Designing an antibody Fv against a putative bacterial pterin-4-alpha-carbinolamine dehydratase

Target, putative pterin-4-alpha-carbinolamine dehydratase: MNTTDLVTKSCTPCQGGIPPMACEIAETYLGNVPGWELQDNATKLKRKFQFENFMGAMAFAQKVGILCETEGHHPDICFGWGYCKIVFQTHKINGLHENDFIMAAKVNEISDQ

Starting binder, with VH and VL each numbered sequentially: VH: QVQLVQSGAEVKKPGSSVKVSCKASGGSLSFNDVSWVRQAPGQGLEWMGWIFTFYGITNYAQKFQGRVIITADESSNTAYMELNSLKSEDTAVYYCAKARNAVVEVDGKTVNQLRYIWGQGTMVTVSS VL: DIVLTQTPLSLPVSLGDQASISCRSSQSLLNDDGINLLHWYLQKPGQSPKLLIYKASDRISGVPDRFSGSGSGTDFTLKISRVEAEDLGVYFCSQTYNFDSRTFGAGTKLELK

All structures and outcomes here are computed predictions, and none has been tested by experiment.

Design 1. In this binder, lysine in place of VH Ala99 is predicted to reduce binding. The alanine, in CDR-H3, rests against Glu52 in a target loop. A positive charge might seem a natural partner for glutamate, but the variant cannot be placed reliably on the target. Lysine is probably too long for the space.

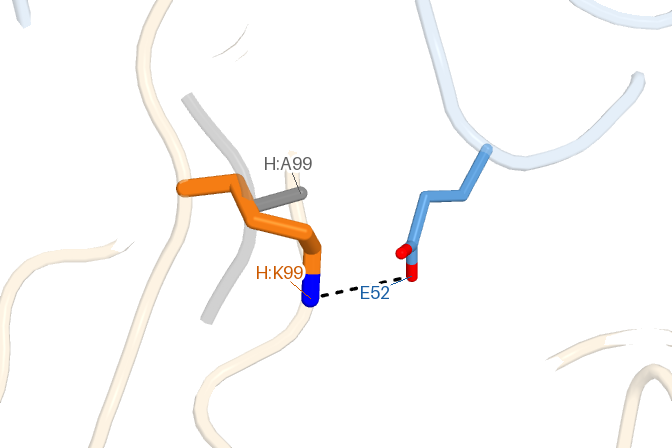
Lysine in place of VH Ala99 beside target Glu52, with the old side chain gray, the new one orange and the target blue. These views use one predicted model apiece and draw its polar contacts as dashes; some don't hold up in repeat predictions, and the text doesn't count them.

Design 2. With serine in place of VH Phe54, predicted affinity sinks below that of the best design so far, still the starting one. This CDR-H2 ring lies against Ala59, Gln62 and Lys63 on a target helix, and with serine no dependable binding arrangement emerges. Even glutamine and lysine have nonpolar stems, which a ring can cover and a small hydroxyl side chain presumably cannot.

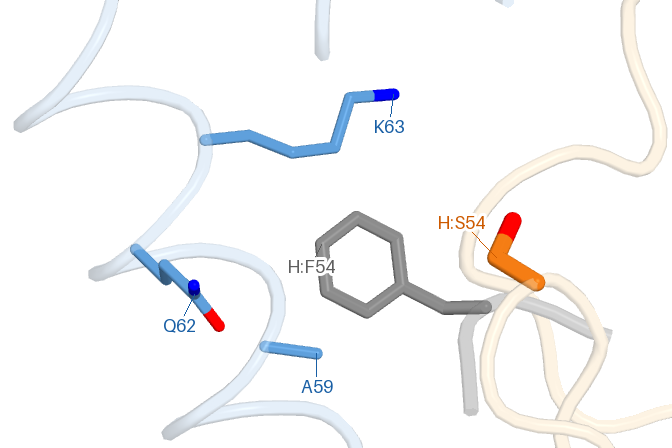
Serine in place of VH Phe54, with target Ala59, Gln62 and Lys63.

Design 3. For the variant with glycine in place of VH Tyr55, binding is expected to deteriorate. The tyrosine, also in CDR-H2, covers target Met55, Met58 and Ala59 and hydrogen-bonds to Gln62. Glycine removes the side chain responsible and may also loosen the loop, though the modelled complex is too uncertain to show which matters more.

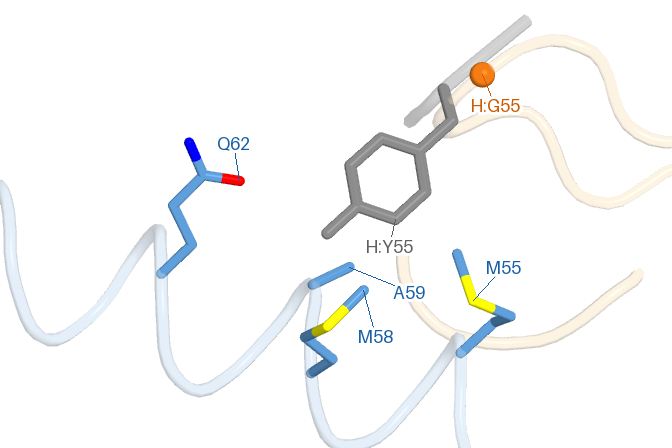
Glycine in place of VH Tyr55, with target Met55, Met58, Ala59 and Gln62.

Design 4. Leucine in place of VH Phe52 is predicted to make the Fv bind the target better. In CDR-H2, phenylalanine touches target Met55, Gly56 and Ala59, whereas leucine keeps only Met55 and Gly56. Elsewhere, VH Asp33 gains a hydrogen bond to target Asn53, and VL Phe99 trades target Glu52 for Met55. A smaller hydrophobic residue may let its neighbours settle more comfortably. The mutation is carried forward.

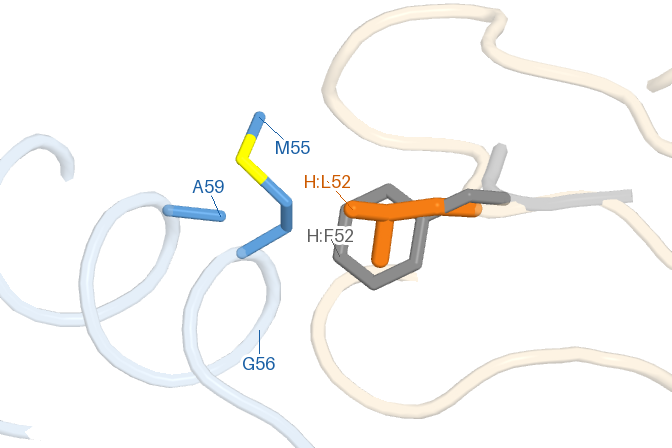
Leucine in place of VH Phe52, with target Met55, Gly56 and Ala59.

Design 5. With histidine in place of VH Arg100, the Fv is predicted to be a roughly equivalent binder. The CDR-H3 arginine leans on Asp112 and Gln113 at the target's C-terminus, while histidine finds no lasting partner. VH Ala99 also loses touch with target Glu52, and VH Val103 with target Pro34. These contacts appear to contribute little on balance. Arginine stays.

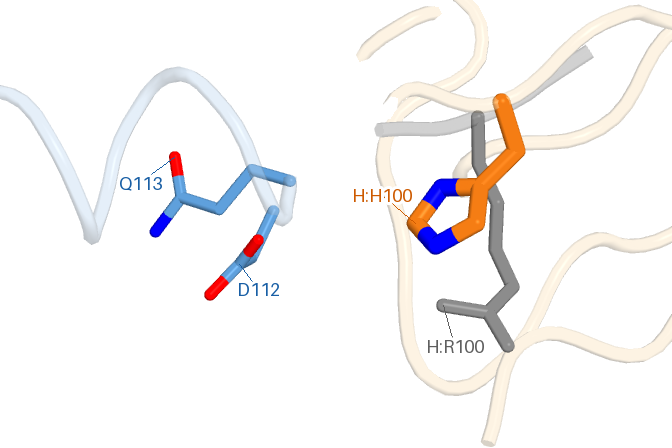
Histidine in place of VH Arg100, with target Asp112 and Gln113.

Design 6. The variant with threonine in place of VH Asn101 looks, in the model, like a better binder than the best design so far. Both CDR-H3 residues touch Phe49 and hydrogen-bond to the backbone of Gln50 on a target strand. Threonine gives up the packing against target Gln50 and a backbone hydrogen bond with Asp112, so the contacts do not explain the gain. Its branched side chain may favor an extended backbone beside the strand. Threonine is kept.

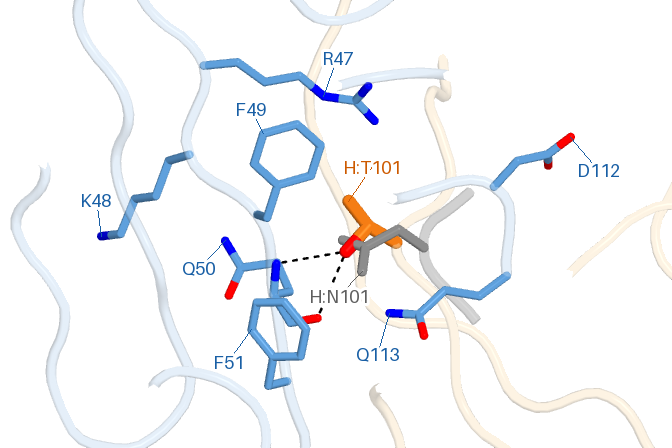
Threonine in place of VH Asn101, with target Arg47 through Phe51, Asp112 and Gln113.

Design 7. In this binder, phenylalanine in place of VL Arg102 reduces predicted binding. The CDR-L3 arginine forms a salt bridge with target Glu52, whereas phenylalanine makes no persistent contact. VH Phe31 picks up target Ile110, but VH Arg100 lets go of target Gln113 and VL Phe99 of target Met55. The likeliest cost is leaving the glutamate without its countercharge.

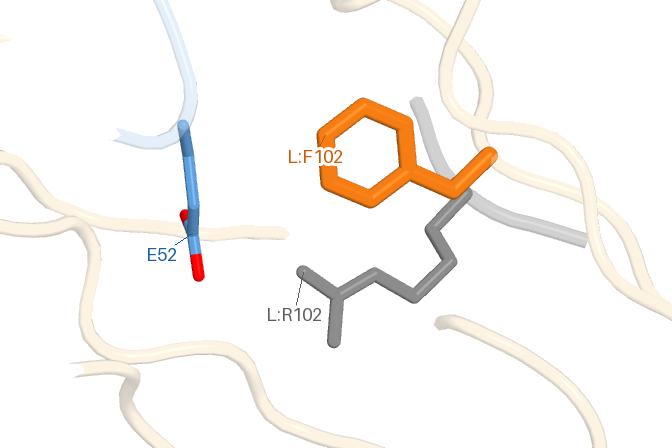
Phenylalanine in place of VL Arg102, with target Glu52.

Design 8. With valine in place of VH Ala99, aspartate in place of VH Asn112 and valine in place of VH Leu114, predicted affinity sinks far below that of the best design so far. Before these CDR-H3 mutations, the alanine touches target Glu52, the asparagine hydrogen-bonds to target Arg47 and the Gly35 backbone, and the leucine covers target Gln50 and Phe51. Afterwards the model finds no convincing complex. Crowding at VH position 99, a lost hydrogen-bond donor at 112 and shorter reach at 114 are all plausible, but cannot be separated.

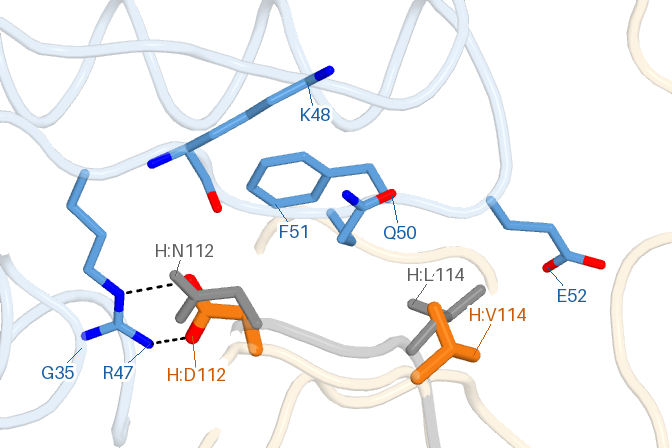
Aspartate in place of VH Asn112 and valine in place of VH Leu114, with target Gly35, Arg47, Lys48 and Gln50 through Glu52.

Design 9. For histidine in place of VH Arg100, now next to VH Thr101, predicted binding persists essentially unchanged. Arginine's contact with target Gln113 disappears, and histidine holds on to nothing. In CDR-H1, however, VH Gly27 and Ser28 gain hydrogen bonds to the backbone of target Asp112 and Gln113, respectively, which may compensate. The mutation is not adopted.

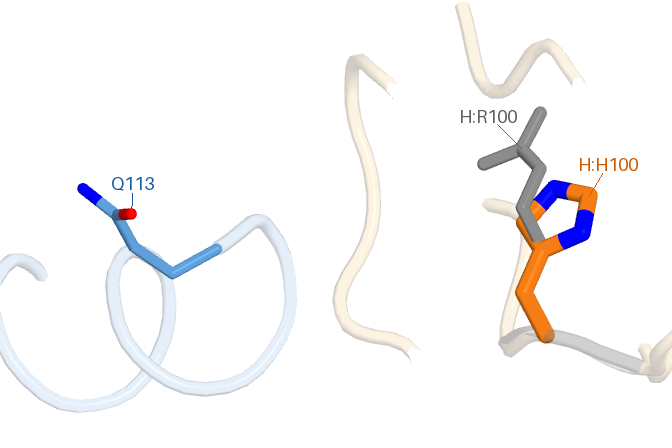
Histidine in place of VH Arg100, with target Gln113.

Design 10. Together, serine in place of VH Ala99, histidine in place of VH Arg100 and phenylalanine in place of VH Tyr116 are predicted to make the Fv bind better. Within CDR-H3, the hydrogen bond to target Glu52 passes from the tyrosine to the new serine, and both positions still press against that glutamate. Histidine again gives up target Gln113. VH Gly27 and Ser28 gain backbone hydrogen bonds with target Asp112 and Ser111, and VH Phe31 reaches target Ile110. Since histidine alone is neutral, the relocated hydroxyl is a reasonable explanation, but no single mutation can be credited. All three are carried forward.

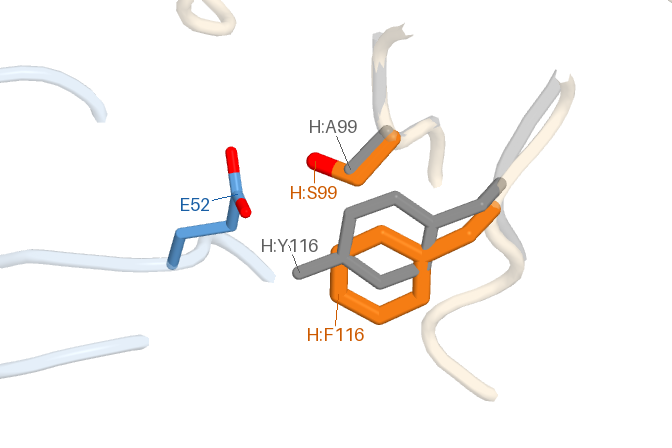
Serine in place of VH Ala99 and phenylalanine in place of VH Tyr116, with target Glu52.

Design 11. The variant with glutamate in place of VH Gln113 is modelled as neither a better nor a worse binder than the best design so far. Either CDR-H3 side chain only grazes target Gln50, although VH Asn112 gains contact with target Lys48. The position seems too peripheral for the charge to matter, and glutamine stays.

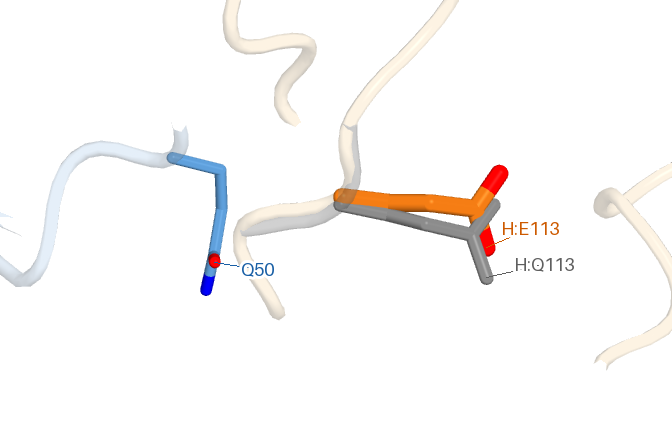
Glutamate in place of VH Gln113, with target Gln50.

Design 12. With phenylalanine in place of VH Gly26, threonine in place of VL Asp33 and lysine in place of VL Leu37, the Fv is expected to be a far inferior binder. Beforehand, the CDR-H1 glycine just brushes target Asp112, while in CDR-L1 the aspartate skims target Trp81 and the leucine rests against it. The variant has no trustworthy placement. Putting a charge on the hydrophobic contact with tryptophan may be costly, as may replacing a flexible glycine, but neither is tested alone.

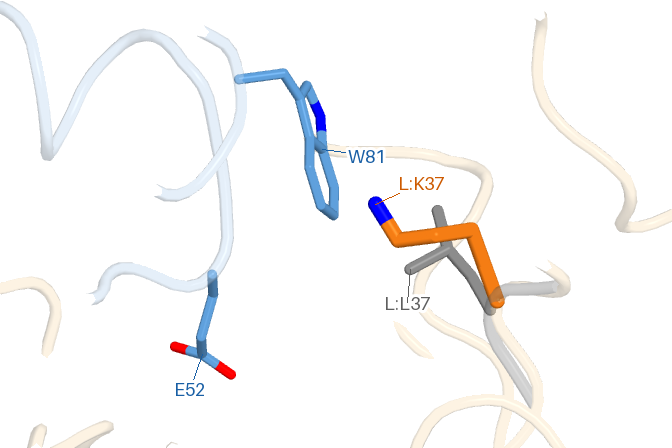
Lysine in place of VL Leu37, with target Glu52 and Trp81, shown by laying the variant onto the earlier design's pose.

Design 13. In this binder, glutamate in place of VH Asp33 is computed to reduce binding. Both acids, in CDR-H1, hydrogen-bond to target Asn53 and sit near the like charge of target Glu52. VH Tyr55 even gains a hydrogen bond to the backbone of target Ala59, so the contacts leave the decline unexplained. Perhaps the longer acid is harder to accommodate beside another negative charge.

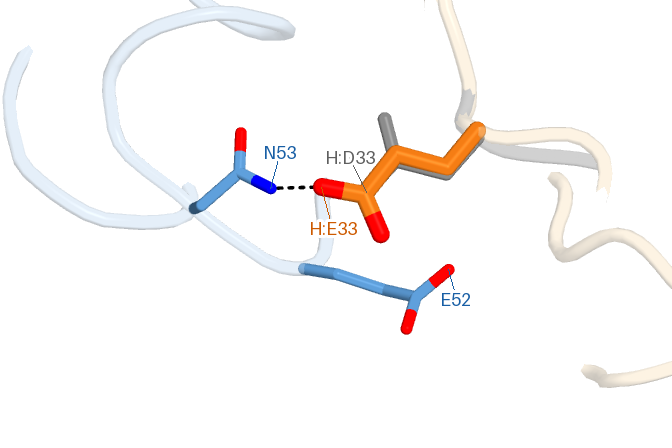
Glutamate in place of VH Asp33, with target Glu52 and Asn53.

Design 14. With phenylalanine in place of VH Tyr55, serine in place of VH Thr101 and serine in place of VH Asn112, predicted affinity falls far below that of the best design so far. Phenylalanine keeps the helix packing but loses the hydrogen bond to target Gln62. VH Ser101 retains threonine's contacts, adding a touch on target Gln50 and a bond from its own backbone to target Arg47. VH Ser112 still bonds to that arginine, but exchanges hydrogen bonds with target Gly35 and Gln50 for one to the Lys48 backbone. VH Asn32 also loses target Phe51. These conservative mutations may add up to a poorer fit, though the share of each is unknown.

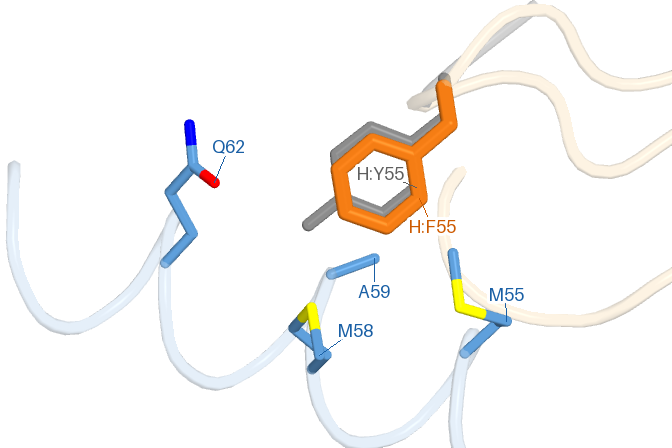
Phenylalanine in place of VH Tyr55, with target Met55, Met58, Ala59 and Gln62.

Design 15. For the variant with tryptophan in place of VH Tyr55, modelled binding deteriorates. The larger ring still covers target Met55, Met58 and Ala59, but hydrogen-bonds to the Met55 backbone instead of Gln62. VH Phe54 loses target Lys63, and VH Asn32 loses target Phe51. Together with the glycine and phenylalanine variants, this suggests that the site favors both tyrosine's size and its hydroxyl.

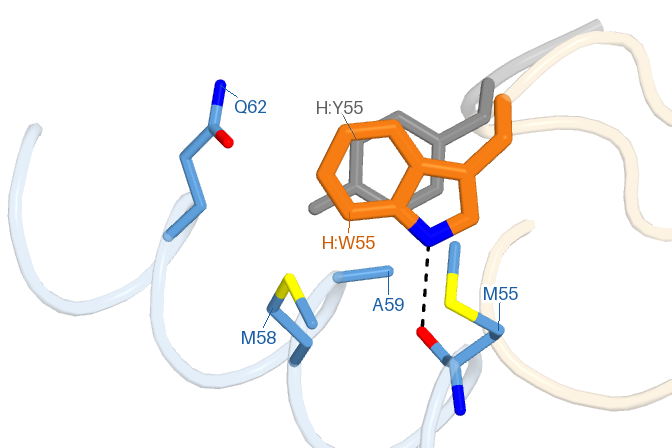
Tryptophan in place of VH Tyr55, with target Met55, Met58, Ala59 and Gln62.

Design 16. Glutamate in place of VH Leu114 is predicted to make the Fv bind far worse. The leucine lies across target Gln50, Phe51 and Glu52, and the variant has no well-defined position on the target. The mutation probably both removes hydrophobic cover and brings a repelling charge toward the target's glutamate.

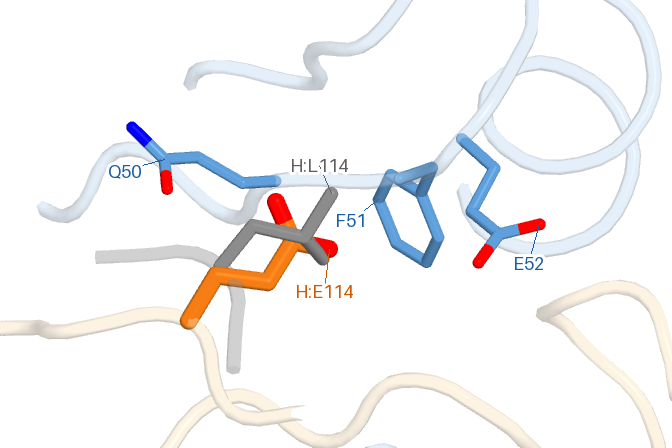
Glutamate in place of VH Leu114, with target Gln50, Phe51 and Glu52.

Design 17. With serine in place of VH Phe31, the Fv is expected to prove an inferior binder. The CDR-H1 ring nestles among target Ala59, Phe60, Lys63 and Ile110, a helical patch that serine hardly reaches. The hydrogen bonds from VH Gly27, Ser28 and Asp33 to the target also disappear. VH Ser30 gains a hydrogen bond to target Lys63, VH Leu52 touches target Ala59 and VL Phe99 touches target Glu52, but these apparently cannot replace a hydrophobic anchor.

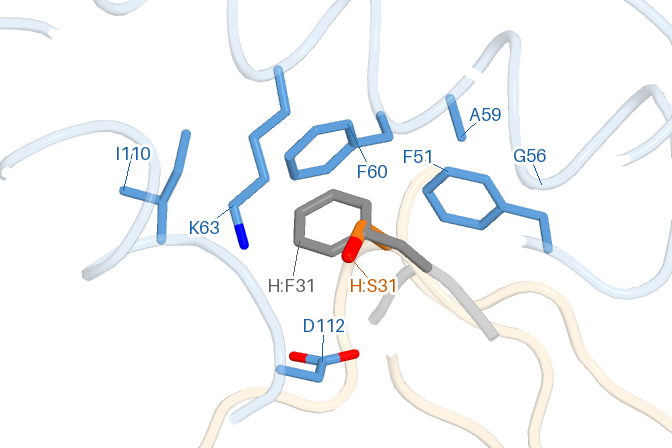
Serine in place of VH Phe31, with target Phe51, Gly56, Ala59, Phe60, Lys63, Ile110 and Asp112.

The best design overall is design 10, which differs from the start by VH Leu52, Ser99, His100, Thr101 and Phe116. Its interface is modelled with confidence, and its predicted binding is far better than that of the starting Fv.

Final sequence: VH: QVQLVQSGAEVKKPGSSVKVSCKASGGSLSFNDVSWVRQAPGQGLEWMGWILTFYGITNYAQKFQGRVIITADESSNTAYMELNSLKSEDTAVYYCAKSHTAVVEVDGKTVNQLRFIWGQGTMVTVSS VL: DIVLTQTPLSLPVSLGDQASISCRSSQSLLNDDGINLLHWYLQKPGQSPKLLIYKASDRISGVPDRFSGSGSGTDFTLKISRVEAEDLGVYFCSQTYNFDSRTFGAGTKLELK

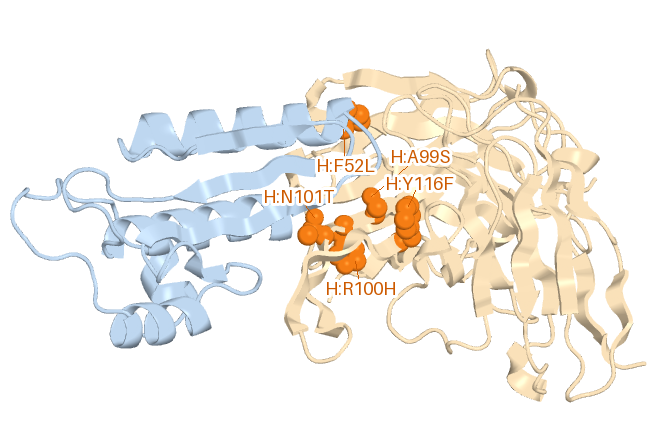
The whole final complex, with the target pale blue, the binder pale orange and the side chains that differ from the start as orange spheres.

On the target helix from Met55 to Lys63, the predictions favor hydrophobic side chains of the appropriate size: phenylalanine at VH 31 and 54, tyrosine at VH 55 with its hydroxyl toward target Gln62, and the smaller leucine at VH 52. Along the target strand from Arg47 to Gln50, they favor hydrogen bonding by VH Thr101 and probably Asn112, with nonpolar cover from VH Leu114. Around target Glu52, they favor the positive charge of VL Arg102 and the combination of a small hydroxyl at VH 99 with a plain ring at VH 116. VL Ile35 and Leu37 cover target Trp81, though neither contribution is isolated, while VH 100 and 113 tolerate the mutations tried.

The predictions argue against stripping away the rings at VH 31, 54 and 55, enlarging the one at VH 55, putting a long side chain at VH 99 or lengthening the acid at VH 33. They also disfavor removing the countercharge of target Glu52 and, especially, replacing the nearby VH Leu114 with an acid.